# Changes to an antibody Fv against At1g65750

The target was the RNase H type-1 domain of the putative ribonuclease H protein At1g65750 from Arabidopsis thaliana.

Target sequence: CVGWVKVNTDGASRGNPGLASAGGVLRDCTGAWCGGFSLNIGRCSAPQAELWGVYYGLYFAWEKKVPRVELEVDSEVIVGFLKTGISDSHPLSFLVRLCHGFLQKDWLVRIVHVYREANRLADGLANYAFS

Starting Fv, numbered sequentially along each chain: VH: QVQLVQSGAEVKKPGASVKVSCKASGYTLTDHFTHWVRQAPGQGLEWMGRINTRFGLTKYAPRLQDRVTMTRDTSTSTVYMELSSLRSEDTAVYYCARFNSELPESYWGQGTTVTVSS VL: DVVMTQSPLSLPVTLGQPASISCKSSQSLLSSRGDNLLHWFQQRPGQSPRRLIYKASNRSSGVPDRFSGSGSGTDFTLKISRVEAEDVGVYYCMQAVQFPYTFGQGTRLEIK

Predicted starting complex, target first:
């Protein structure tokens, strides 16, 4: 565990758009729990909720002074937007730009797609915020 | 065993472009930012910019932003810095470097001398 | 741009004696996370630079413990507790709190 952390994030929405939440879990390189979050994010679409989950995952990892982050997301589309960017006219462009602001900080971020089974805790934390 | 090996010296005329390469070995290029720093003869260091090698995202010094482009080729573990519209004041040694504010390691290329003369 | 001012610009030192180099910034280098984003570099004659100190006080890998950094906000100091012949060169501070990153003008350390 040489200075890196896995961050699993997810967003949930009751409707698309609807009441939305974001959740995530941070674990060190040994798999040990380093923290988590579960947040109400107001009303937005499901893809917006997922991007807010990514944003807060990066935010909390940055606040913990983590030098290396593996961000794991269960949406190939969201991973694609984060890796390649999207046009300025796309409805999600603002959120993608916010996330890219974290990618330009003095740390390293890897973004990978994971299947939903590997992301269950983040999904659970996102849904917990509705309670 | 980490090494950053740069391309050889270049002599250019004003108005031309130069592209300096920096080949990384002993580490995964996309796990680290790469910086470019230059040093004019007899002068101090000037930070030119850096590239997030995983995403290709760049930050450039504003006074060079219109003329500098940094790219990478992950399949060859190589970072490139291209400076266009060269002027005599661009005569310098150009270094690539790997360092991070959060990590203790620091590695530098050997430098590439670029001479701009008419 | 953040202006970095070093003093002295030339520092003759007797072997075995301490050396101290000052670096002052035109604005605070304290980040929102509470770190002072000030780094020190050494460039030996004819060589590439190398980083000695990161975040004001942390030694980079392979840097001898006779090198130390201190300071916060706008005032920073690099100290060498006992100067050796291999320490001859130019020392630069650099801020990384905001773009563009900027270096001080350098301090030339020479053995007398």
């Amino acid at each position: 565990c040489v200075g890196w952390v896995k961050v699993n994030t997810d967003g949930a929405s009751r409707g698309n758009p609807g009441l939305a939440s974001a959740g995530g879990v941070l674990r060190d390189c040994t798999g040990a729990w380093c923290g988590g979050f579960s947040l109400n994010i107001g009303r937005c679409s499901a893809p917006q909720a997922e991007l807010w989950g990514v944003y807060y995952g990066l935010y909390f990892a940055w606040e913990k002074k983590v030098p290396r982050v593996e961000l794991e997301v269960d949406s190939e589309v969201i991973v694609g937007f984060l890796k390649t960017g999207i046009s300025d006219s796309h409805p999600l462009s603002f959120l993608v730009r916010l996330c890219h602001g974290f990618l330009q900080k003095d740390w390293l971020v890897r973004i990978v797609h994971v299947y939903r089974e590997a992301n269950r805790l983040a999904d659970g934390l996102a849904n917990y915020a509705f309670s | 065993q980490v090494q950053l090996v740069q391309s050889g010296a270049e002599v250019k005329k004003p108005g031309a472009s130069v592209k300096v390469s920096c080949k990384a070995s002993g580490y995964t290029l996309t796990d680290h930012f790469t910086h470019w720093v230059r040093q004019a003869p007899g002068q101090g260091l000037e930070w030119m910019g850096r590239i997030n090698t995983r995403f290709g995202l760049t930050k450039y010094a504003p006074r060079l932003q219109d003329r500098v482009t940094m790219t990478r080729d992950t399949s060859t573990s190589t970072v490139y810095m291209e400076l266009s519209s060269l002027r005599s004041e661009d005569t310098a040694v150009y270094y690539c470097a790997r360092f991070n504010s959060e990590l203790p390691e620091s590695y530098w290329g050997q430098g590439t001398t670029v001479t701009v003369s008419s | 741009d953040v202006v970095m001012t070093q003093s002295p610009l030339s520092l003759p030192v007797t072997l075995g004696q301490p050396a101290s180099i000052s670096c002052k910034s035109s604005q605070s280098l304290l980040s929102s996370r509470g770190d002072n984003l000030l780094h020190w570099f050494q460039q030996r004659p004819g060589q590439s630079p190398r980083r000695l100190i990161y975040k004001a006080s942390n030694r980079s890998s392979g840097v001898p413990d006779r090198f130390s950094g201190s300071g916060s906000g706008t005032d920073f100091t690099l100290k060498i507790s006992r100067v050796e012949a291999e320490d001859v060169g130019v020392y630069y501070c650099m801020q990384a709190v905001q773009f563009p990153y900027t270096f001080g003008q350098g301090t030339r350390l020479e053995i007398k």

None of these binders was made or assayed, so all structures and effects on binding are predictions.

## Variant 1: heavy-chain W31, Q54, L55 and Y103

The heavy-chain changes were D to W at position 31, R to Q at 54, F to L at 55 and L to Y at 103. D31 had formed a salt bridge with target R110, and R54 had contacted target V109 and R110. F55 had rested against target K83, L103, V109 and I111, and heavy-chain L103 against target P67 and R68.

The set was expected to make little difference, so the starting Fv remained the working design. Heavy-chain Q54 and Y103 added hydrogen bonds, but W31 lost the salt bridge and L55 no longer reached target V109 or I111. Gains and losses may have cancelled.

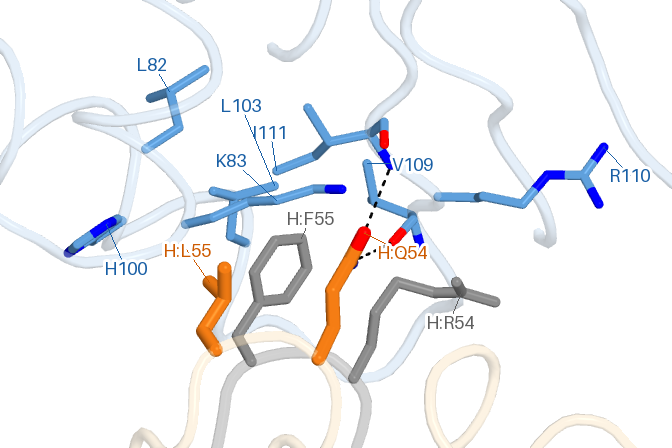
Heavy-chain F to L at 55 and R to Q at 54 (old gray, new orange), with target K83, L103, V109 and I111 in blue. These views use one predicted model apiece and draw its polar contacts as dashes; the text counts only contacts that most of the models share.

## Variant 2: heavy-chain M33

F to M at heavy-chain position 33 replaced a ring lying against target K105 and D106. Expected neither to help nor to hurt, it was dropped. The methionine met target Q104 instead, apparently an even trade.

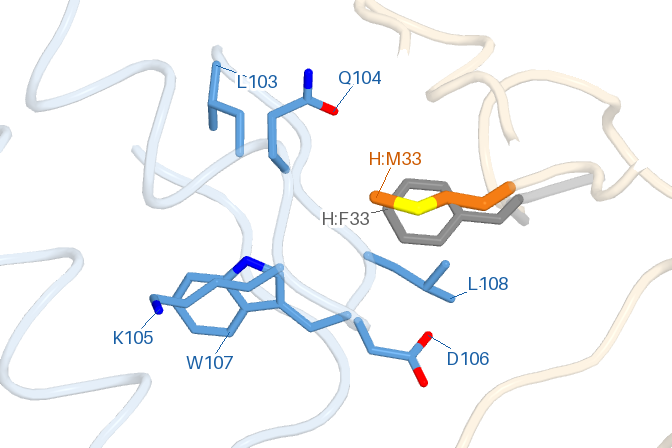
Heavy-chain F to M at 33, with target Q104, K105 and D106.

## Variant 3: heavy-chain Y102

E to Y at heavy-chain position 102 altered a residue resting on target P67. This change was expected to help and entered the working design. The tyrosine only grazed target P67 and D106, which hardly explained the gain. Elsewhere, light-chain R33 added hydrogen bonds to the target backbone, while light-chain D35 lost its salt bridge to target K65.

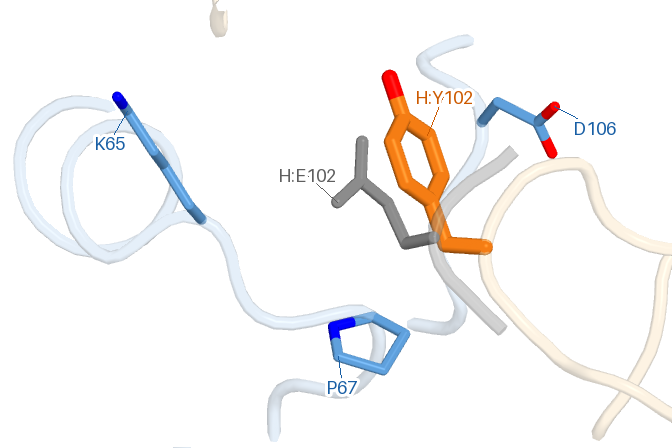
Heavy-chain E to Y at 102, with target K65, P67 and D106.

## Variant 4: heavy-chain I31, I54, N59 and N101

This variant combined heavy-chain D to I at position 31, R to I at 54, K to N at 59 and S to N at 101. D31 and K59 had made marginal contact, while R54 had hydrogen-bonded to the target V109 backbone and S101 to target D106.

The combination was expected to hurt and was discarded. Both asparagines made hydrogen bonds, but heavy-chain I54 merely brushed target K83, and heavy-chain T58 and N100 lost their bonds to the target. These losses may have outweighed the gains.

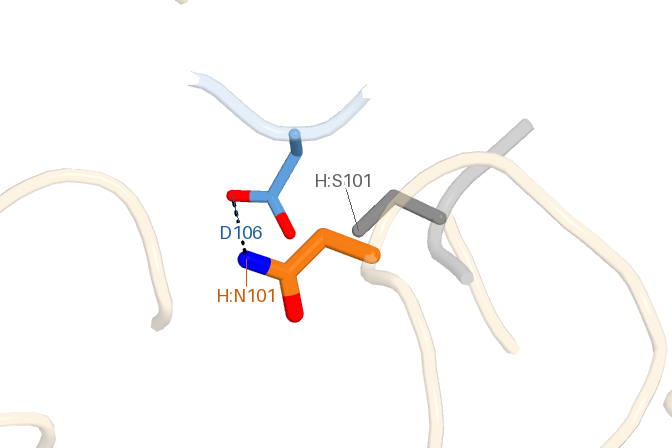
Heavy-chain S to N at 101, with target D106.

## Variant 5: heavy-chain W103

L to W at heavy-chain position 103 enlarged a side chain touching target P67. Predicted binding stayed about level, and leucine was retained. The indole also reached target L108, but two hydrogen bonds from its loop to target D106 disappeared, perhaps offsetting the extra packing.

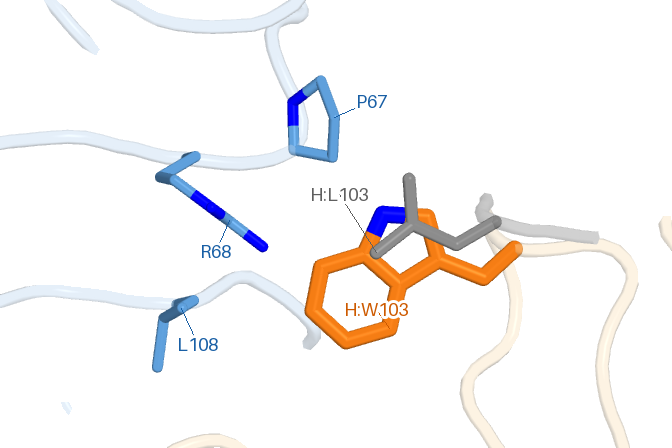
Heavy-chain L to W at 103, with target P67, R68 and L108.

## Variant 6: heavy-chain S32 and S100, light-chain I97 and S100

Heavy-chain H to S at position 32 and N to S at 100 accompanied light-chain V to I at 97 and P to S at 100. Heavy-chain H32 had skimmed target R68 and L108, and N100 had hydrogen-bonded to target D106. Neither light-chain residue had made lasting contact.

Together they were expected to hurt, and none was kept. Heavy-chain S100 preserved the hydrogen bond and contacts appeared elsewhere, leaving the decline unexplained.

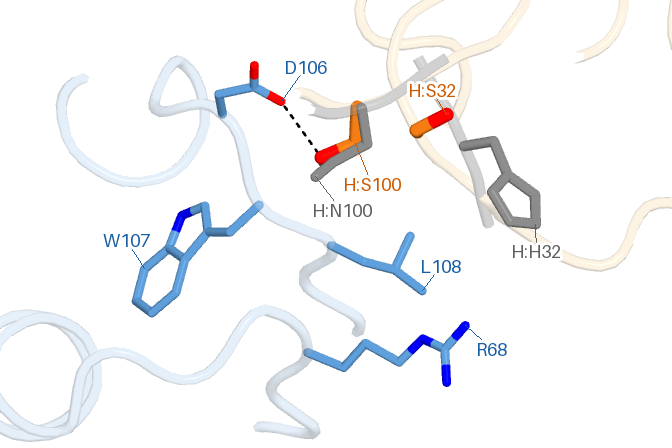
Heavy-chain N to S at 100 and H to S at 32, with target R68, D106 and L108.

## Variant 7: heavy-chain F29, Y54 and N56, light-chain D60

The changes were heavy-chain L to F at position 29, R to Y at 54 and G to N at 56, plus light-chain S to D at 60. Only R54 had steadily engaged the target, at V109 and R110.

No clear effect was expected, and the working design stood. Heavy-chain Y54 lay against target R110 and hydrogen-bonded to target K83 and the I111 backbone, possibly just replacing what arginine had offered.

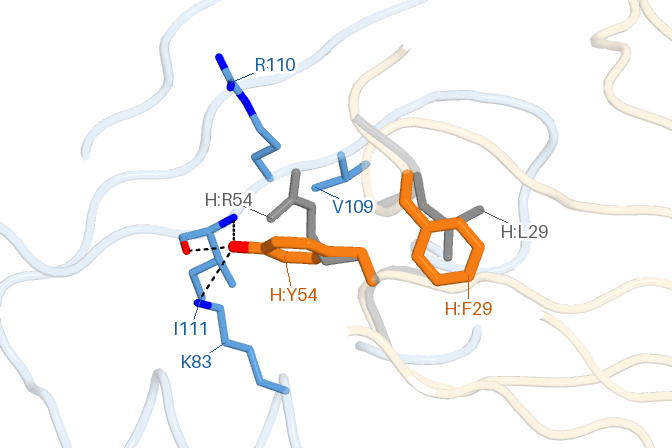
Heavy-chain R to Y at 54 and L to F at 29, with target K83, R110 and I111.

## Variant 8: heavy-chain Y32, E54, S100 and E102

Here the heavy chain took H to Y at position 32, R to E at 54, N to S at 100 and Y to E at 102. H32 and Y102 had made glancing contacts, R54 had sat beside target R110, and N100 had bonded to target D106.

The variant was expected to bind much as before and was set aside. Heavy-chain E54 formed a salt bridge with target K83, but heavy-chain L103 lost its packing on target P67 and light-chain R33 lost hydrogen bonds, which may have masked a benefit.

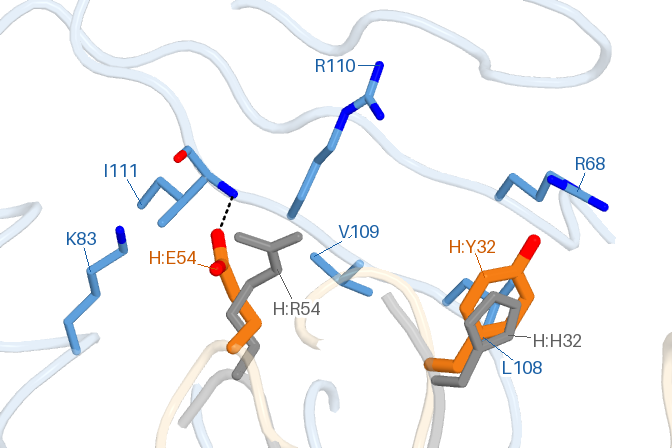
Heavy-chain R to E at 54 and H to Y at 32, with target K83, L108 and R110.

## Variant 9: heavy-chain E54

R to E at heavy-chain position 54 was next made alone. The arginine had bonded to the target V109 backbone while holding its positive charge near target R110.

The charge reversal was expected to help and was carried forward. Glutamate paired with target K83, and heavy-chain F55 gained packing against target V109. Exchanging repulsion for attraction in this basic patch was the likely reason.

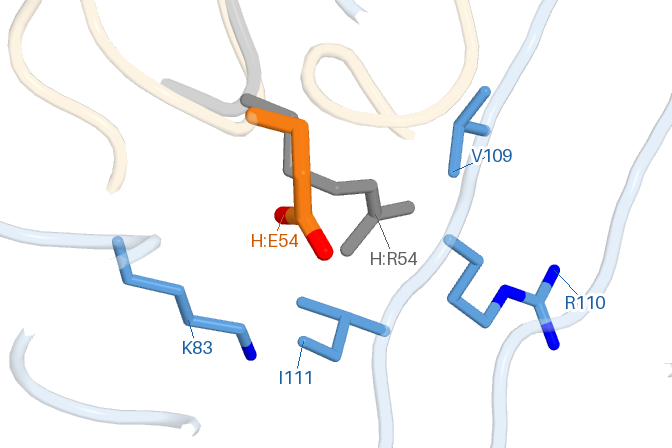
Heavy-chain R to E at 54, with target K83, V109 and R110.

## Variant 10: heavy-chain W55

F to W at heavy-chain position 55 replaced a ring nestled among target L82, K83, L103, V109 and I111. It was expected to hurt badly, so phenylalanine stayed. Tryptophan kept most of that packing and hydrogen-bonded to the target V109 backbone. The contacts did not explain so large a drop, though the bigger ring may have fitted poorly.

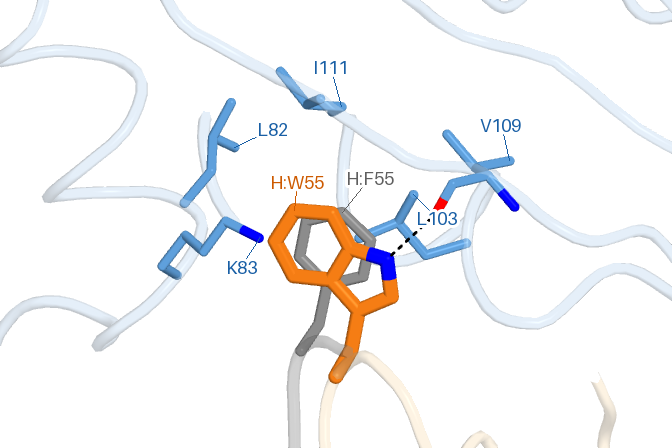
Heavy-chain F to W at 55, with target L82, K83, L103, V109 and I111.

## Variant 11: heavy-chain I34, N56 and T100, light-chain W101

Heavy-chain T to I at position 34, G to N at 56 and N to T at 100 came with light-chain Y to W at 101. T34 and G56 had lacked stable target contacts, whereas N100 had bonded to target D106 and Y101 had brushed it.

The group was expected to help, and all of it joined the working design. Heavy-chain T100 kept the bond, and light-chain W101 still made little contact. A new salt bridge from heavy-chain E105 to target R68 and a bond from light-chain R33 to the target W62 backbone may have contributed, but no single change could be credited.

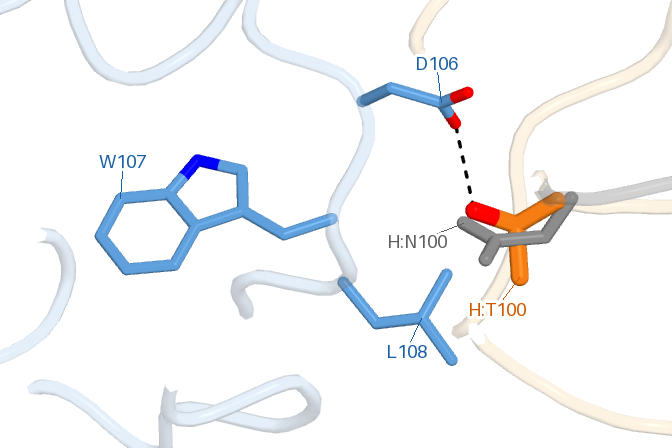
Heavy-chain N to T at 100, with target D106, W107 and L108.

## Variant 12: heavy-chain E102, light-chain Y101

Heavy-chain Y to E at position 102 and light-chain W to Y at 101 restored starting residues. Y102 had leaned on target D106, which W101 scarcely reached.

Little effect was expected, and the pair was not adopted. Heavy-chain E102 settled against target P67, while light-chain Y101 stayed marginal. Neither outgoing ring seemed essential in this setting.

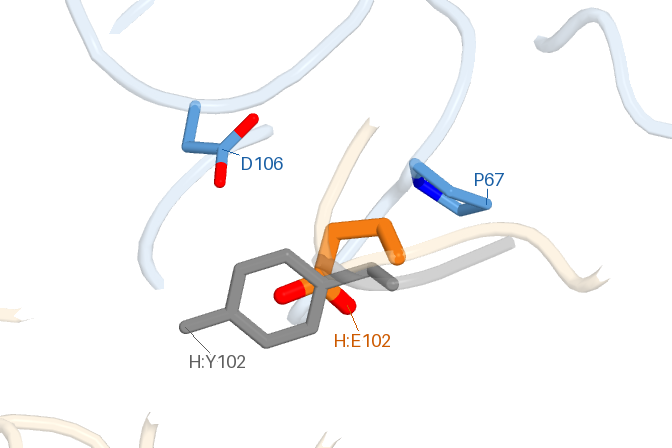
Heavy-chain Y to E at 102, with target P67 and D106.

## Variant 13: heavy-chain F31, E56, H59 and Q103

This variant carried heavy-chain D to F at position 31, N to E at 56, K to H at 59 and L to Q at 103. D31 had touched target W4 and paired with target R110, and heavy-chain L103 had covered target P67, R68 and L108. N56 and K59 had made little or no contact.

These changes were expected to hurt severely and were rejected. Heavy-chain F31 met target R110 without a salt bridge, and Q103 only skimmed the surface. Losing both charge pairing and nonpolar packing was a plausible cause.

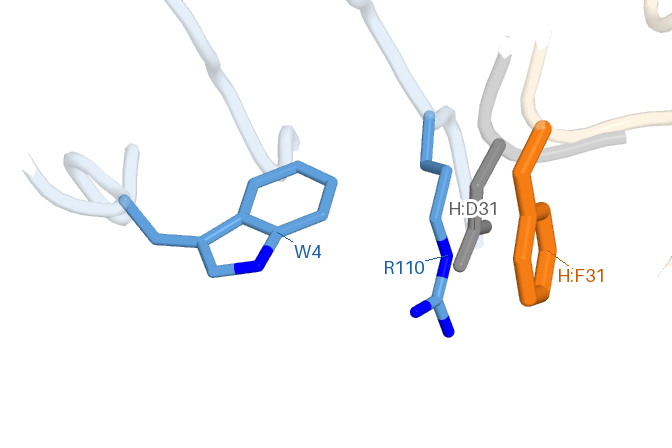
Heavy-chain D to F at 31, with target W4 and R110.

## Variant 14: heavy-chain H33 and E102

Heavy-chain F to H at position 33 and Y to E at 102 replaced rings lying on target K105 and D106, respectively. Expected to help slightly, the pair was kept. Heavy-chain H33 hydrogen-bonded to the target W107 backbone and met target L108, while E102 returned to target P67. Histidine's ability to both pack and bond may have mattered, although it was never tried alone.

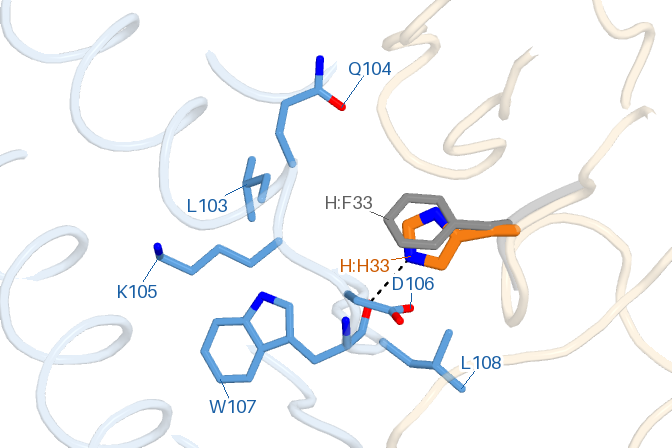
Heavy-chain F to H at 33, with target K105, W107 and L108.

## Variant 15: heavy-chain Y54

E to Y at heavy-chain position 54 replaced the salt-bridge partner of target K83, which had also contacted target R110 and I111. The change was expected to hurt, and glutamate remained. Tyrosine reached the same residues without a charge, and heavy-chain D31 lost its salt bridge to target R110. Charge pairing probably counted for more here than added packing.

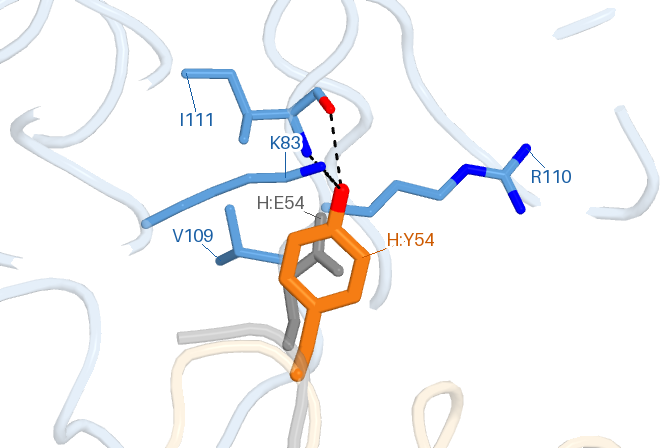
Heavy-chain E to Y at 54, with target K83, R110 and I111.

## The final design

Variant 14 was the best overall and was predicted to bind far better than the start. It carried heavy-chain H33, I34, E54, N56 and T100, plus light-chain W101.

Final sequence: VH: QVQLVQSGAEVKKPGASVKVSCKASGYTLTDHHIHWVRQAPGQGLEWMGRINTEFNLTKYAPRLQDRVTMTRDTSTSTVYMELSSLRSEDTAVYYCARFTSELPESYWGQGTTVTVSS VL: DVVMTQSPLSLPVTLGQPASISCKSSQSLLSSRGDNLLHWFQQRPGQSPRRLIYKASNRSSGVPDRFSGSGSGTDFTLKISRVEAEDVGVYYCMQAVQFPWTFGQGTRLEIK

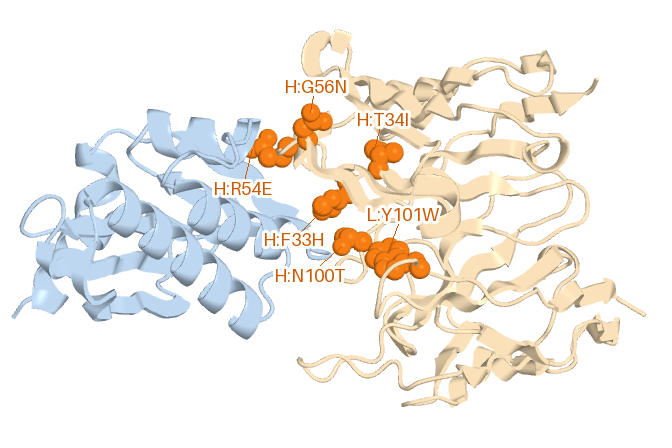
The final complex, with the target pale blue, the binder pale orange and side chains differing from the start as orange spheres.

## What the predictions favored

The predictions favored acidic side chains facing target K83 and R110, most clearly glutamate at heavy-chain position 54 and, less certainly, aspartate at 31. They favored moderate hydrophobic bulk, with heavy-chain F55 on the patch around target L103 and I111, and heavy-chain L103 against target P67 and L108.

Small polar residues at heavy-chain positions 100 and 101 hydrogen-bonded to target D106, and heavy-chain H33 bonded to the adjacent backbone. Light-chain R33 and D35 held the region around target W62 and K65. The preference at heavy-chain position 102 seemed to depend on context.

The clearest things to avoid were tryptophan at heavy-chain position 55 and arginine or tyrosine in place of E54. Replacing heavy-chain D31 with a nonpolar residue while making heavy-chain L103 a glutamine also looked unfavorable, though that evidence came from a combined variant.